Biochemist: The site on this IPT/TIG domain-containing protein is made of strands and loops rich in small nonpolar and uncharged polar residues. How does a binder cover the greasy parts while still satisfying the polar groups and exposed backbone among them? Our starting point is a 91-residue minibinder.

Target: MANVSAYRFVGPTTAITVTGTSSTSVTITPNGNDQVNFCGFLNTSANPVAITIAPAIAGTTTTAAAAVLPTGGNSSQSFVLGVSMSQPTVIAVPPSFAITAIGTAGTTLYVLPMVDQN

Starting binder: DDNYEEVEVVVAVNKQGSSSKSSTAFLPRAFFKDGKQIKAEQENVEVNKSKPMSFTKTYKLKIKKAKSEAELVEEARKEAIKLVLEEIKNQ

This is the structural model for those sequences.
Amino acid sequence: MANVSAYRFVGPTTAITVTGTSSTSVTITPNGNDQVNFCGFLNTSANPVAITIAPAIAGTTTTAAAAVLPTGGNSSQSFVLGVSMSQPTVIAVPPSFAITAIGTAGTTLYVLPMVDQN
Amino acid sequence: DDNYEEVEVVVAVNKQGSSSKSSTAFLPRAFFKDGKQIKAEQENVEVNKSKPMSFTKTYKLKIKKAKSEAELVEEARKEAIKLVLEEIKNQ
């Protein structure tokens, strides 16, 4: 097997209920001993999910802006996840951050704090 | 200097590799004054760099006092993006 950077899941997985209205901001705080520097985002549903992320500086709290799902003729700066994902999309984050999500009712977004093993 | 305020900006940089000479970076960021968040936003930015990269940077910026918080944030945004793009270029 070739040497490849890998991510290790750390801390608890957070489930965010996704609806057609942007969720309230959810703070992701790892266990106190973990050095989170990445986060996985997993949408197992067949419907798009858009997210916003607000990083924090050490010792502060942050609130993520409302997520906006882009529609035909309009654009947004929200990050749109894939659908029916079998693996998370991995994004660099500081140890503390917050997110919001929007999509379709009945969708769950899974948020997985991670570290780069290498 | 009494004419300046300190704004801390934390930026996460997320960019996939590309076969072209440029690619899009996803830049979520938040702005803090005196340890309190005053704004959070994100942006997709085209950069002239093909190499993949993912990292987080915190900048402590001295910004000239403004009439409003929105103006303060806008000036801090301009400076932070300038610094982040230089970081991306130098990678």
């Amino acid at each position: 097997m070739a040497n490849v950077s890998a991510y290790r899941f750390v801390g608890p997985t957070t489930a965010i209920t996704v609806t057609g209205t942007s969720s309230t901001s959810v703070t992701i705080t790892p266990n106190g001993n973990d050095q989170v520097n990445f986060c996985g985002f997993l949408n197992t549903s067949a419907n798009p999910v858009a997210i916003t992320i607000a990083p924090a500086i050490a010792g502060t709290t942050t609130t993520a802006a409302a997520a906006v799902l882009p529609t035909g003729g309009n654009s947004s700066q929200s990050f749109v996840l894939g659908v029916s994902m079998s693996q998370p999309t991995v994004i660099a984050v500081p140890p503390s951050f917050a997110i919001t999500a929007i999509g379709t009712a009945g969708t769950t977004l899974y948020v997985l704090p991670m570290v780069d093993q290498n | 200097d009494d004419n300046y305020e300190e704004v801390e900006v934390v930026v996460a940089v997320n960019k996939q590799g590309s076969s072209s000479k440029s690619s899009t970076a996803f830049l979520p960021r938040a702005f803090f004054k005196d340890g309190k968040q005053i704004k959070a936003e994100q942006e997709n930015v085209e950069v002239n760099k093909s190499k993949p990269m993912s990292f987080t940077k915190t900048y402590k910026l001295k910004i000239k006092k403004a009439k409003s918080e929105a103006e303060l944030v806008e000036e801090a945004r301009k400076e932070a993006i300038k610094l982040v793009l230089e970081e991306i270029k130098n990678q």

Structural biologist: Initially, binder strands 1 and 2 lie against the nonpolar patch around the target's Ile53, Pro55 and Ile57, strand 3 supplies hydrogen bonds, and strand 4 reaches the target's Pro94. Every structure and effect on binding here comes from computation, not experiment.

Biochemist: The first round makes two substitutions in the binder, A12I/F26L. What happens?

Structural biologist: The pair is computed to be favorable and becomes the current lead. Ala12, on strand 1, only grazed the target's Ala92, whereas Ile12 reaches its Pro55, Val93 and Pro94. Leu26, on strand 2, keeps the contact with target Phe79. Nearby, a hydrogen bond to the target's Ala92 backbone passes from binder Asn14 to Ser54. Better nonpolar filling at position 12 is a plausible cause, though neither substitution is isolated.

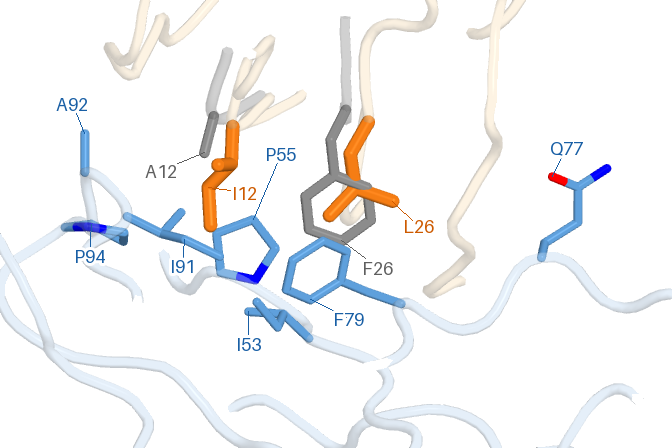
A12I/F26L near target Pro55, Phe79 and Pro94, with old side chains gray, new ones orange and target residues blue. Each close-up shows one of several predicted models, with close polar atoms joined by dashes; the text follows the consensus of the predictions, so the two can differ.

Biochemist: What about tryptophans on strands 1 and 2, with E8W/R29W?

Structural biologist: That is computed to be strongly unfavorable, and no reliable pose emerges. Binder Glu8 rested against target Ile57, while Arg29 only brushed target Ile53 and Pro55. Two bulky rings may not fit, but without a pose that is conjecture.

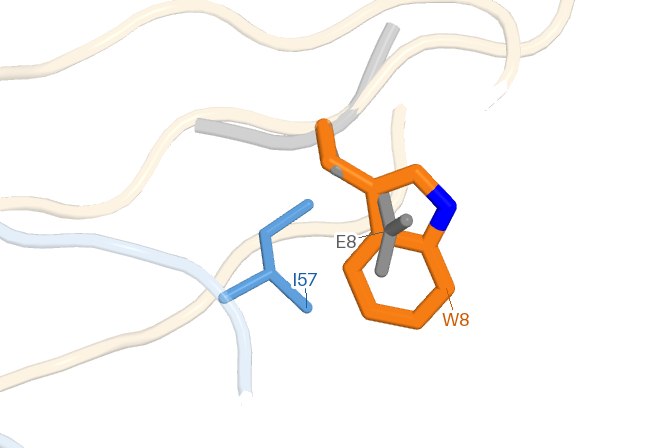
E8W beside target Ile57, overlaid on the earlier pose.

Biochemist: And P28A/Q42I, on strands 2 and 3?

Structural biologist: Also computed to be very unfavorable, with the binder's placement uncertain. Its Pro28 lay against target Ile53, and its Gln42 hydrogen-bonded to the target backbone. Alanine offers less surface, and isoleucine has no amide, so either loss could matter.

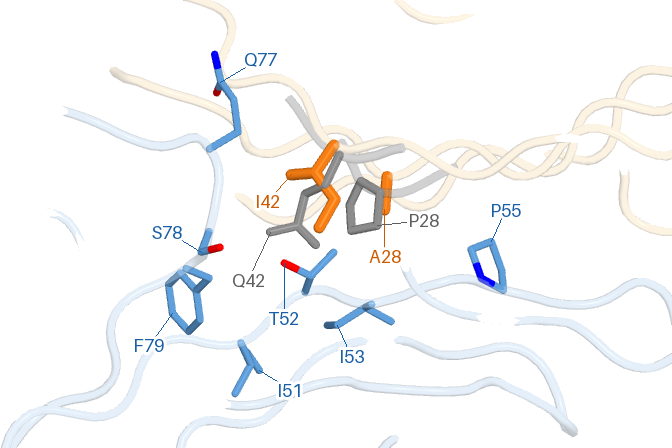
P28A/Q42I near target Thr52, Ile53 and Gln77, overlaid on the earlier pose.

Biochemist: How does A40R/E43M fare, with both on strand 3?

Structural biologist: The computed effect is sharply unfavorable, leaving no dependable complex. Binder Ala40 just skimmed target Ala54, Thr63 and Ala65, and Glu43 hardly met target Gln77. Such faint contacts explain little, although arginine may need more room than position 40 offers.

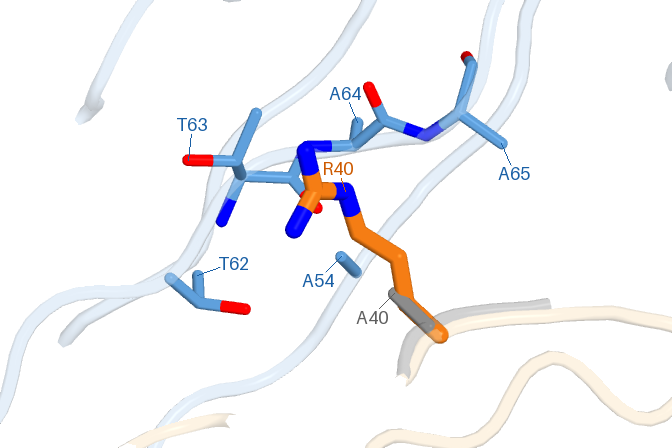
A40R near target Ala54, Thr63 and Ala65, overlaid on the earlier pose.

Biochemist: Suppose two side chains each lose a carbon, in I12V/A40G?

Structural biologist: This is computed to be markedly unfavorable. Val12 still meets the target's Pro55 and picks up its Ala92, but no longer reaches its Val93 or Pro94. Binder Thr56 also loses target Ala92 and Val93. Gly40 makes the same faint contacts as alanine. I suspect the shorter reach at position 12, though glycine could also loosen strand 3.

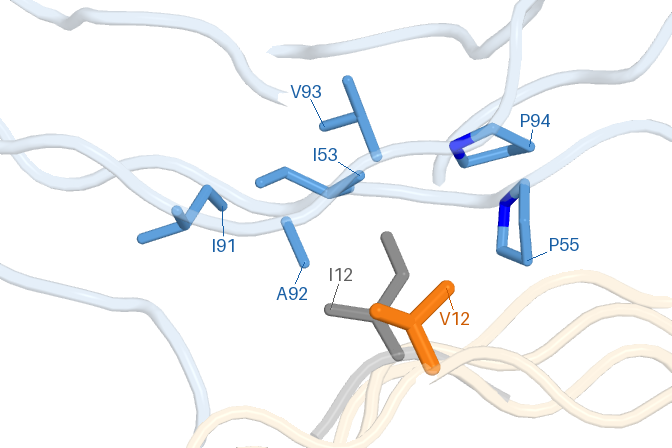
I12V among target Pro55, Ala92, Val93 and Pro94.

Biochemist: Next comes V10P/L26F, putting proline in strand 1 and restoring the phenylalanine.

Structural biologist: The result is computed to be favorable, and this is now the current lead, with Ile12 retained. Pro10 keeps valine's contacts with target Pro55 and Ile57 and adds Ala56 between them. Phe26 covers target Ile53 as well as Phe79, and Ile12 now reaches Ile53 too. Proline often disrupts strands, but here its ring seems to suit the nonpolar loop opposite. The two substitutions share the credit.

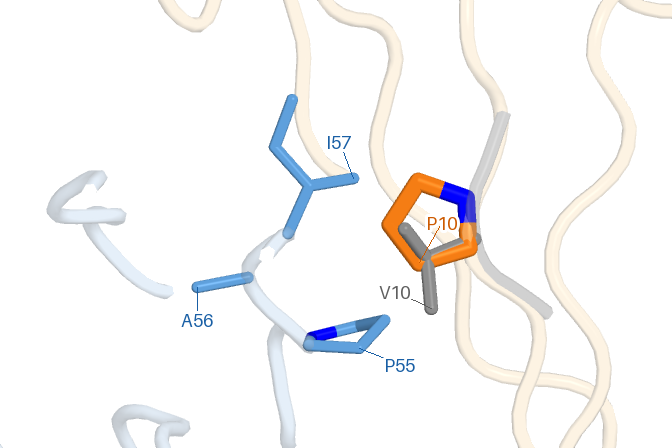
V10P against target Pro55, Ala56 and Ile57.

Biochemist: From that lead, what does I12A/F32Q do?

Structural biologist: It is computed to be heavily unfavorable, and the docking becomes unreliable. Binder Ile12 spanned target Ile53, Pro55, Val93 and Pro94, while Phe32, on strand 2, covered target Ala56, Ile57 and Thr60. A methyl group and a polar amide probably cannot replace that hydrophobic surface.

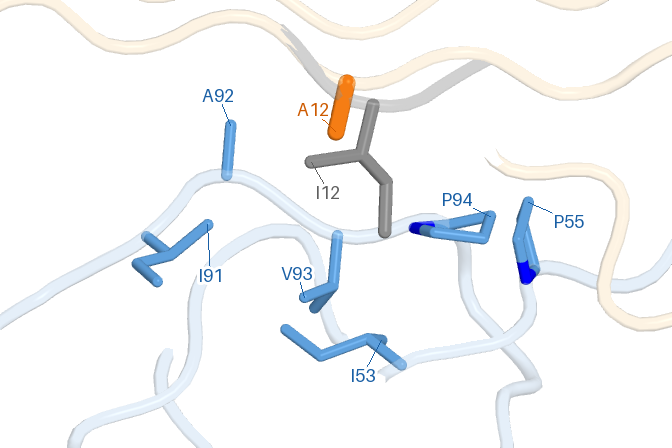
I12A near target Ile53, Pro55, Val93 and Pro94, overlaid on the earlier pose.

Biochemist: And F26L/Q37R?

Structural biologist: Strongly unfavorable by computation, with no trustworthy pose. Binder Phe26 covered target Ile53 and Phe79. Gln37, on strand 3, hydrogen-bonded to target Thr62 and the Thr63 backbone. Leu26 was tolerated in an earlier lead, which casts suspicion on arginine: it is longer, charged, and cannot accept hydrogen bonds as an amide does.

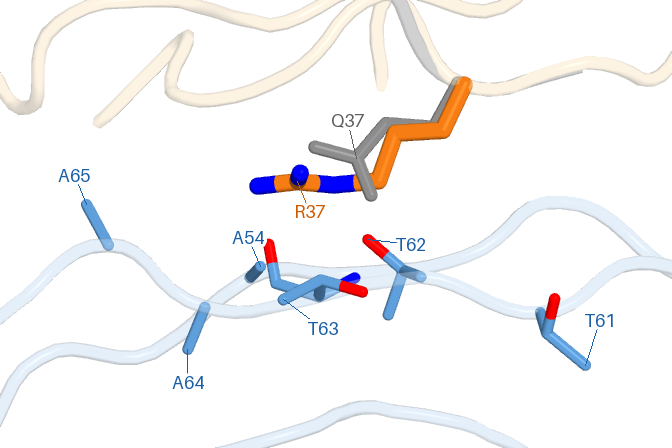
Q37R near target Thr62 and Thr63, overlaid on the earlier pose.

Biochemist: What if two polar residues turn nonpolar, with R29I/N44A?

Structural biologist: That pair is computed to be unfavorable. Binder Asn44, on strand 3, bonded to target Gln77 through both side chain and backbone, and Ala44 keeps no stable contact. Ile29 remains peripheral, as arginine was, and Ile12 slips off target Ile53. The lost hydrogen bonds are the likeliest cost.

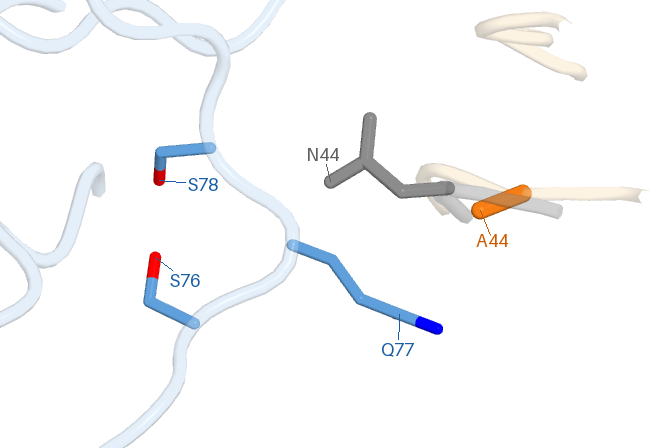
N44A beside target Ser76, Gln77 and Ser78.

Biochemist: How about P10N/I12A, both on strand 1?

Structural biologist: The pair is computed to be severely unfavorable, and the binder finds no convincing position. Its Pro10 and Ile12 flanked target Pro55, together covering the surface from Ile57 to Pro94. Asparagine is polar and alanine short, so much of that cover is presumably gone.

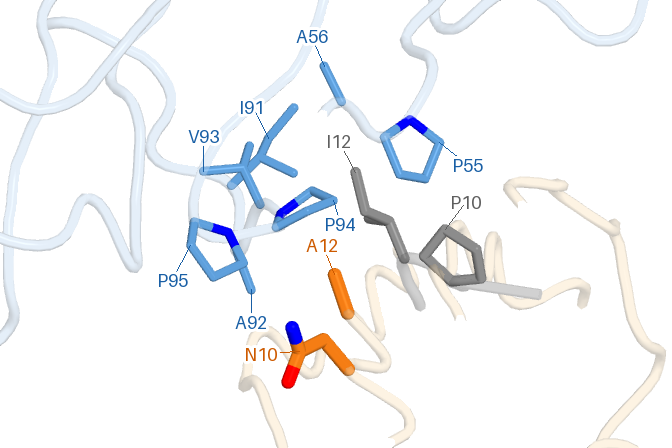
P10N/I12A near target Pro55, Ala56, Val93 and Pro94.

Biochemist: Then P10V/P28I, exchanging prolines for branched side chains?

Structural biologist: Computed to be very unfavorable, with the pose in doubt. Binder Pro10 lay along target Pro55 to Ile57, and Pro28 against target Ile53. Valine at 10 was compatible with earlier leads, so Ile28 is more suspect. Both variants replacing Pro28 fare poorly, hinting that its ring or backbone restraint matters, though each carries a second substitution.

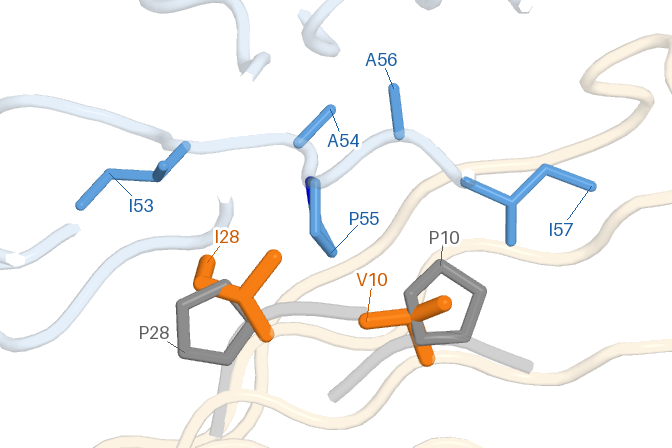
P10V/P28I near target Ile53, Pro55 and Ile57, overlaid on the earlier pose.

Biochemist: What follows from N44G/F55K, on strands 3 and 4?

Structural biologist: A large unfavorable change is computed, and no clear pose remains. Glycine removes the binder amide that bonded to target Gln77, but Ala44 did that and kept a pose. Binder Phe55 scarcely met target Ala92, so contacts don't explain the difference. Glycine's flexibility or the lost aromatic ring may unsettle the binder itself.

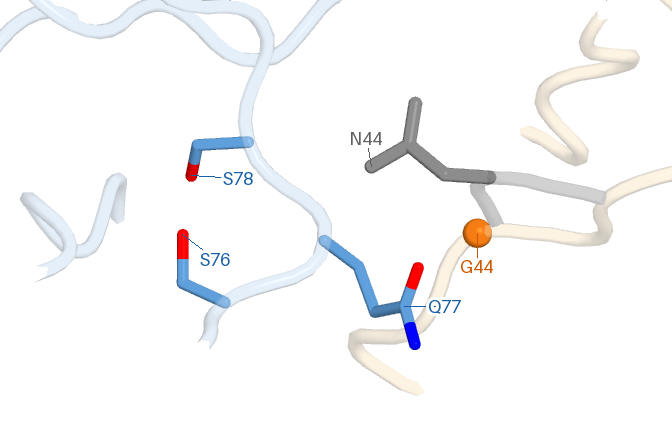
N44G near target Gln77, overlaid on the earlier pose.

Biochemist: And aromatic rings on those strands, with Q42Y/S54W?

Structural biologist: They are computed to be highly unfavorable, giving no credible arrangement. Binder Gln42 fitted against target Thr52 and Gln77 while bonding to the Ile53 backbone, and binder Ser54 bonded to the target's Ala92 backbone. Large rings are unlikely to reproduce such close polar geometry.

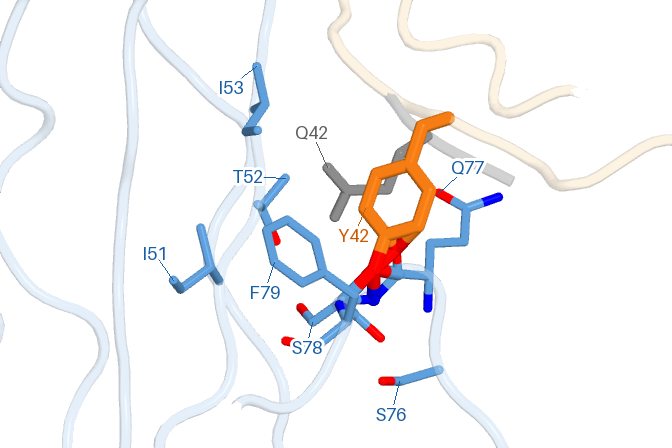
Q42Y near target Thr52, Ile53 and Gln77.

Biochemist: R29E/E43D reverses one charge and shortens an acid. What is the effect?

Structural biologist: It is computed to be strongly unfavorable, without a dependable pose. Binder Arg29 only grazed target Ile53 and Pro55, and Glu43 only grazed target Gln77, so the contacts offer no explanation. Altered charge balance or weaker strand propensity in the binder is possible.

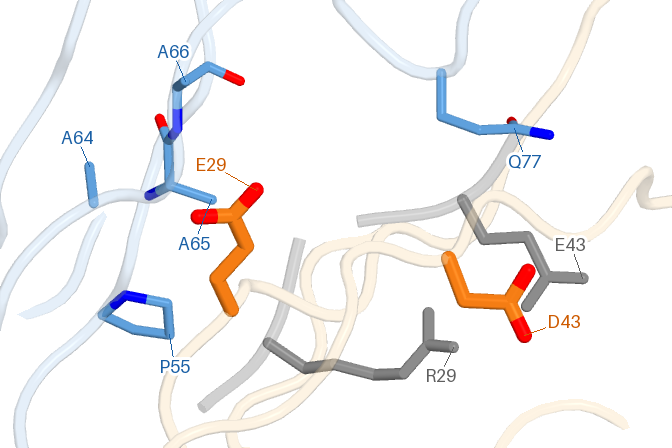
R29E/E43D near target Pro55 and Gln77, overlaid on the earlier pose.

Biochemist: What about replacing two strand 3 glutamines, with Q37L/Q42K?

Structural biologist: That comes out as markedly unfavorable in the computation, and the placement is unresolved. These binder amides bonded to target Thr62 and the backbones of Thr63 and Ile53. Leucine's side chain cannot hydrogen-bond, while lysine's can only donate and brings a charge to an uncharged patch. Either could be responsible.

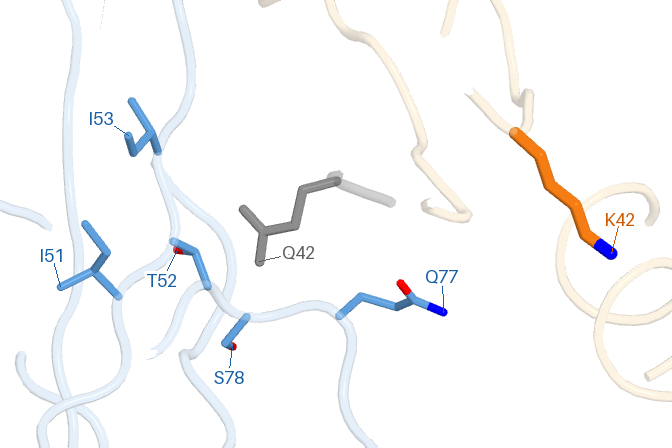
Q42K near target Thr52, Ile53 and Gln77, overlaid on the earlier pose.

Biochemist: How does E8R/T56L do?

Structural biologist: It is computed to be very unfavorable, again lacking a reliable pose. Binder Glu8 leaned on target Ile57, and Thr56, on strand 4, sat against target Ala92 and Val93. Leucine might crowd that spot, or the charge reversal might disturb the binder. I cannot separate the two.

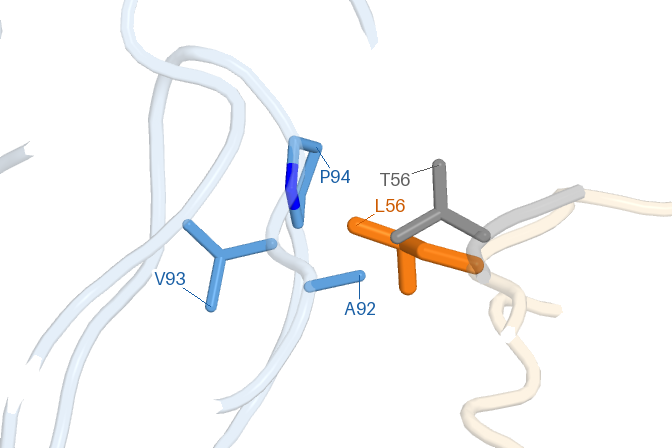
T56L near target Ala92, Val93 and Pro94, overlaid on the earlier pose.

Biochemist: And I12K/T56V?

Structural biologist: The computed outcome is severely unfavorable, with no settled complex. Lysine puts a charge where binder Ile12 lay among target Ile53, Pro55, Val93 and Pro94, which should be costly. Valine nearly matches the shape of binder Thr56 against target Ala92 and Val93, so it seems the milder change, though the hydroxyl may matter.

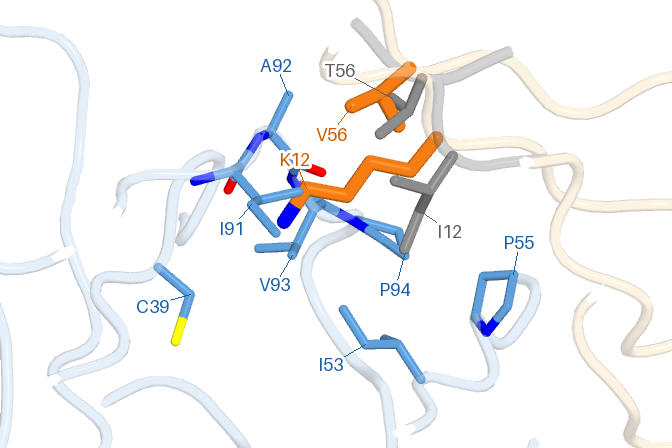
I12K/T56V near target Pro55, Ala92, Val93 and Pro94, overlaid on the earlier pose.

Biochemist: What of Q37N/S54G, which shortens two polar residues?

Structural biologist: This is computed to be strongly unfavorable, and the pose is uncertain. Asparagine keeps the amide of binder Gln37 but may fall short of target Thr62 and Thr63. Glycine removes the binder hydroxyl that bonded to the target's Ala92 backbone. Either loss could account for it.

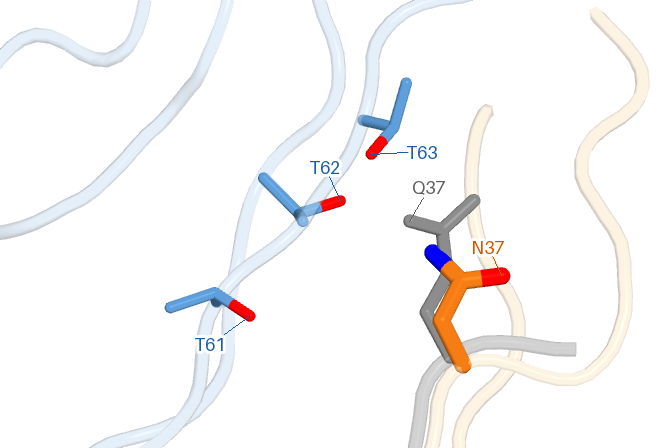
Q37N near target Thr62 and Thr63, overlaid on the earlier pose.

Biochemist: Which design comes out best overall?

Structural biologist: The lead from the sixth round, which differs from the start by V10P/A12I, since position 26 returns to phenylalanine. It is computed to be far more favorable than the start and has a confidently predicted interface, though real binding is unknown.

Final binder: DDNYEEVEVPVIVNKQGSSSKSSTAFLPRAFFKDGKQIKAEQENVEVNKSKPMSFTKTYKLKIKKAKSEAELVEEARKEAIKLVLEEIKNQ

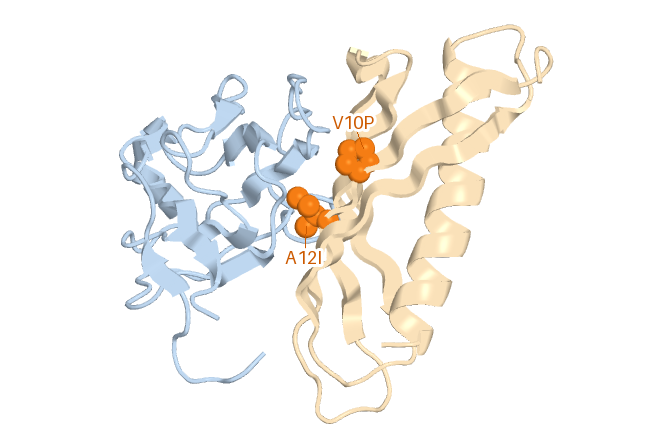
The final complex, with the target pale blue, the binder pale orange and side chains that differ from the start as orange spheres.

Biochemist: So what does this target want from a binder?

Structural biologist: The predictions favor a closely fitted nonpolar center. Binder position 12 suits isoleucine, which reaches from target Ile53 and Pro55 to Val93 and Pro94. Around it, the best design has compact Pro10, Pro28 and Ala30 over the target's Ile53 to Ile57 stretch, aromatic Phe26 on target Phe79, and Phe32 on the target loop at Ala56, Ile57 and Thr60.

At the edges, they favor neutral polar side chains of the right length: binder Gln37 for target Thr62 and Thr63, Gln42 for the target's Ile53 backbone, Asn44 for target Gln77, and Ser54 for the target's Ala92 backbone, with binder Thr56 packed nearby.

They disfavor shrinking or charging position 12, replacing Pro28, removing those hydrogen-bonding groups, and adding bulk or altering charge at the rim, even where contacts look faint. Because substitutions come in pairs, each single-position preference remains an inference.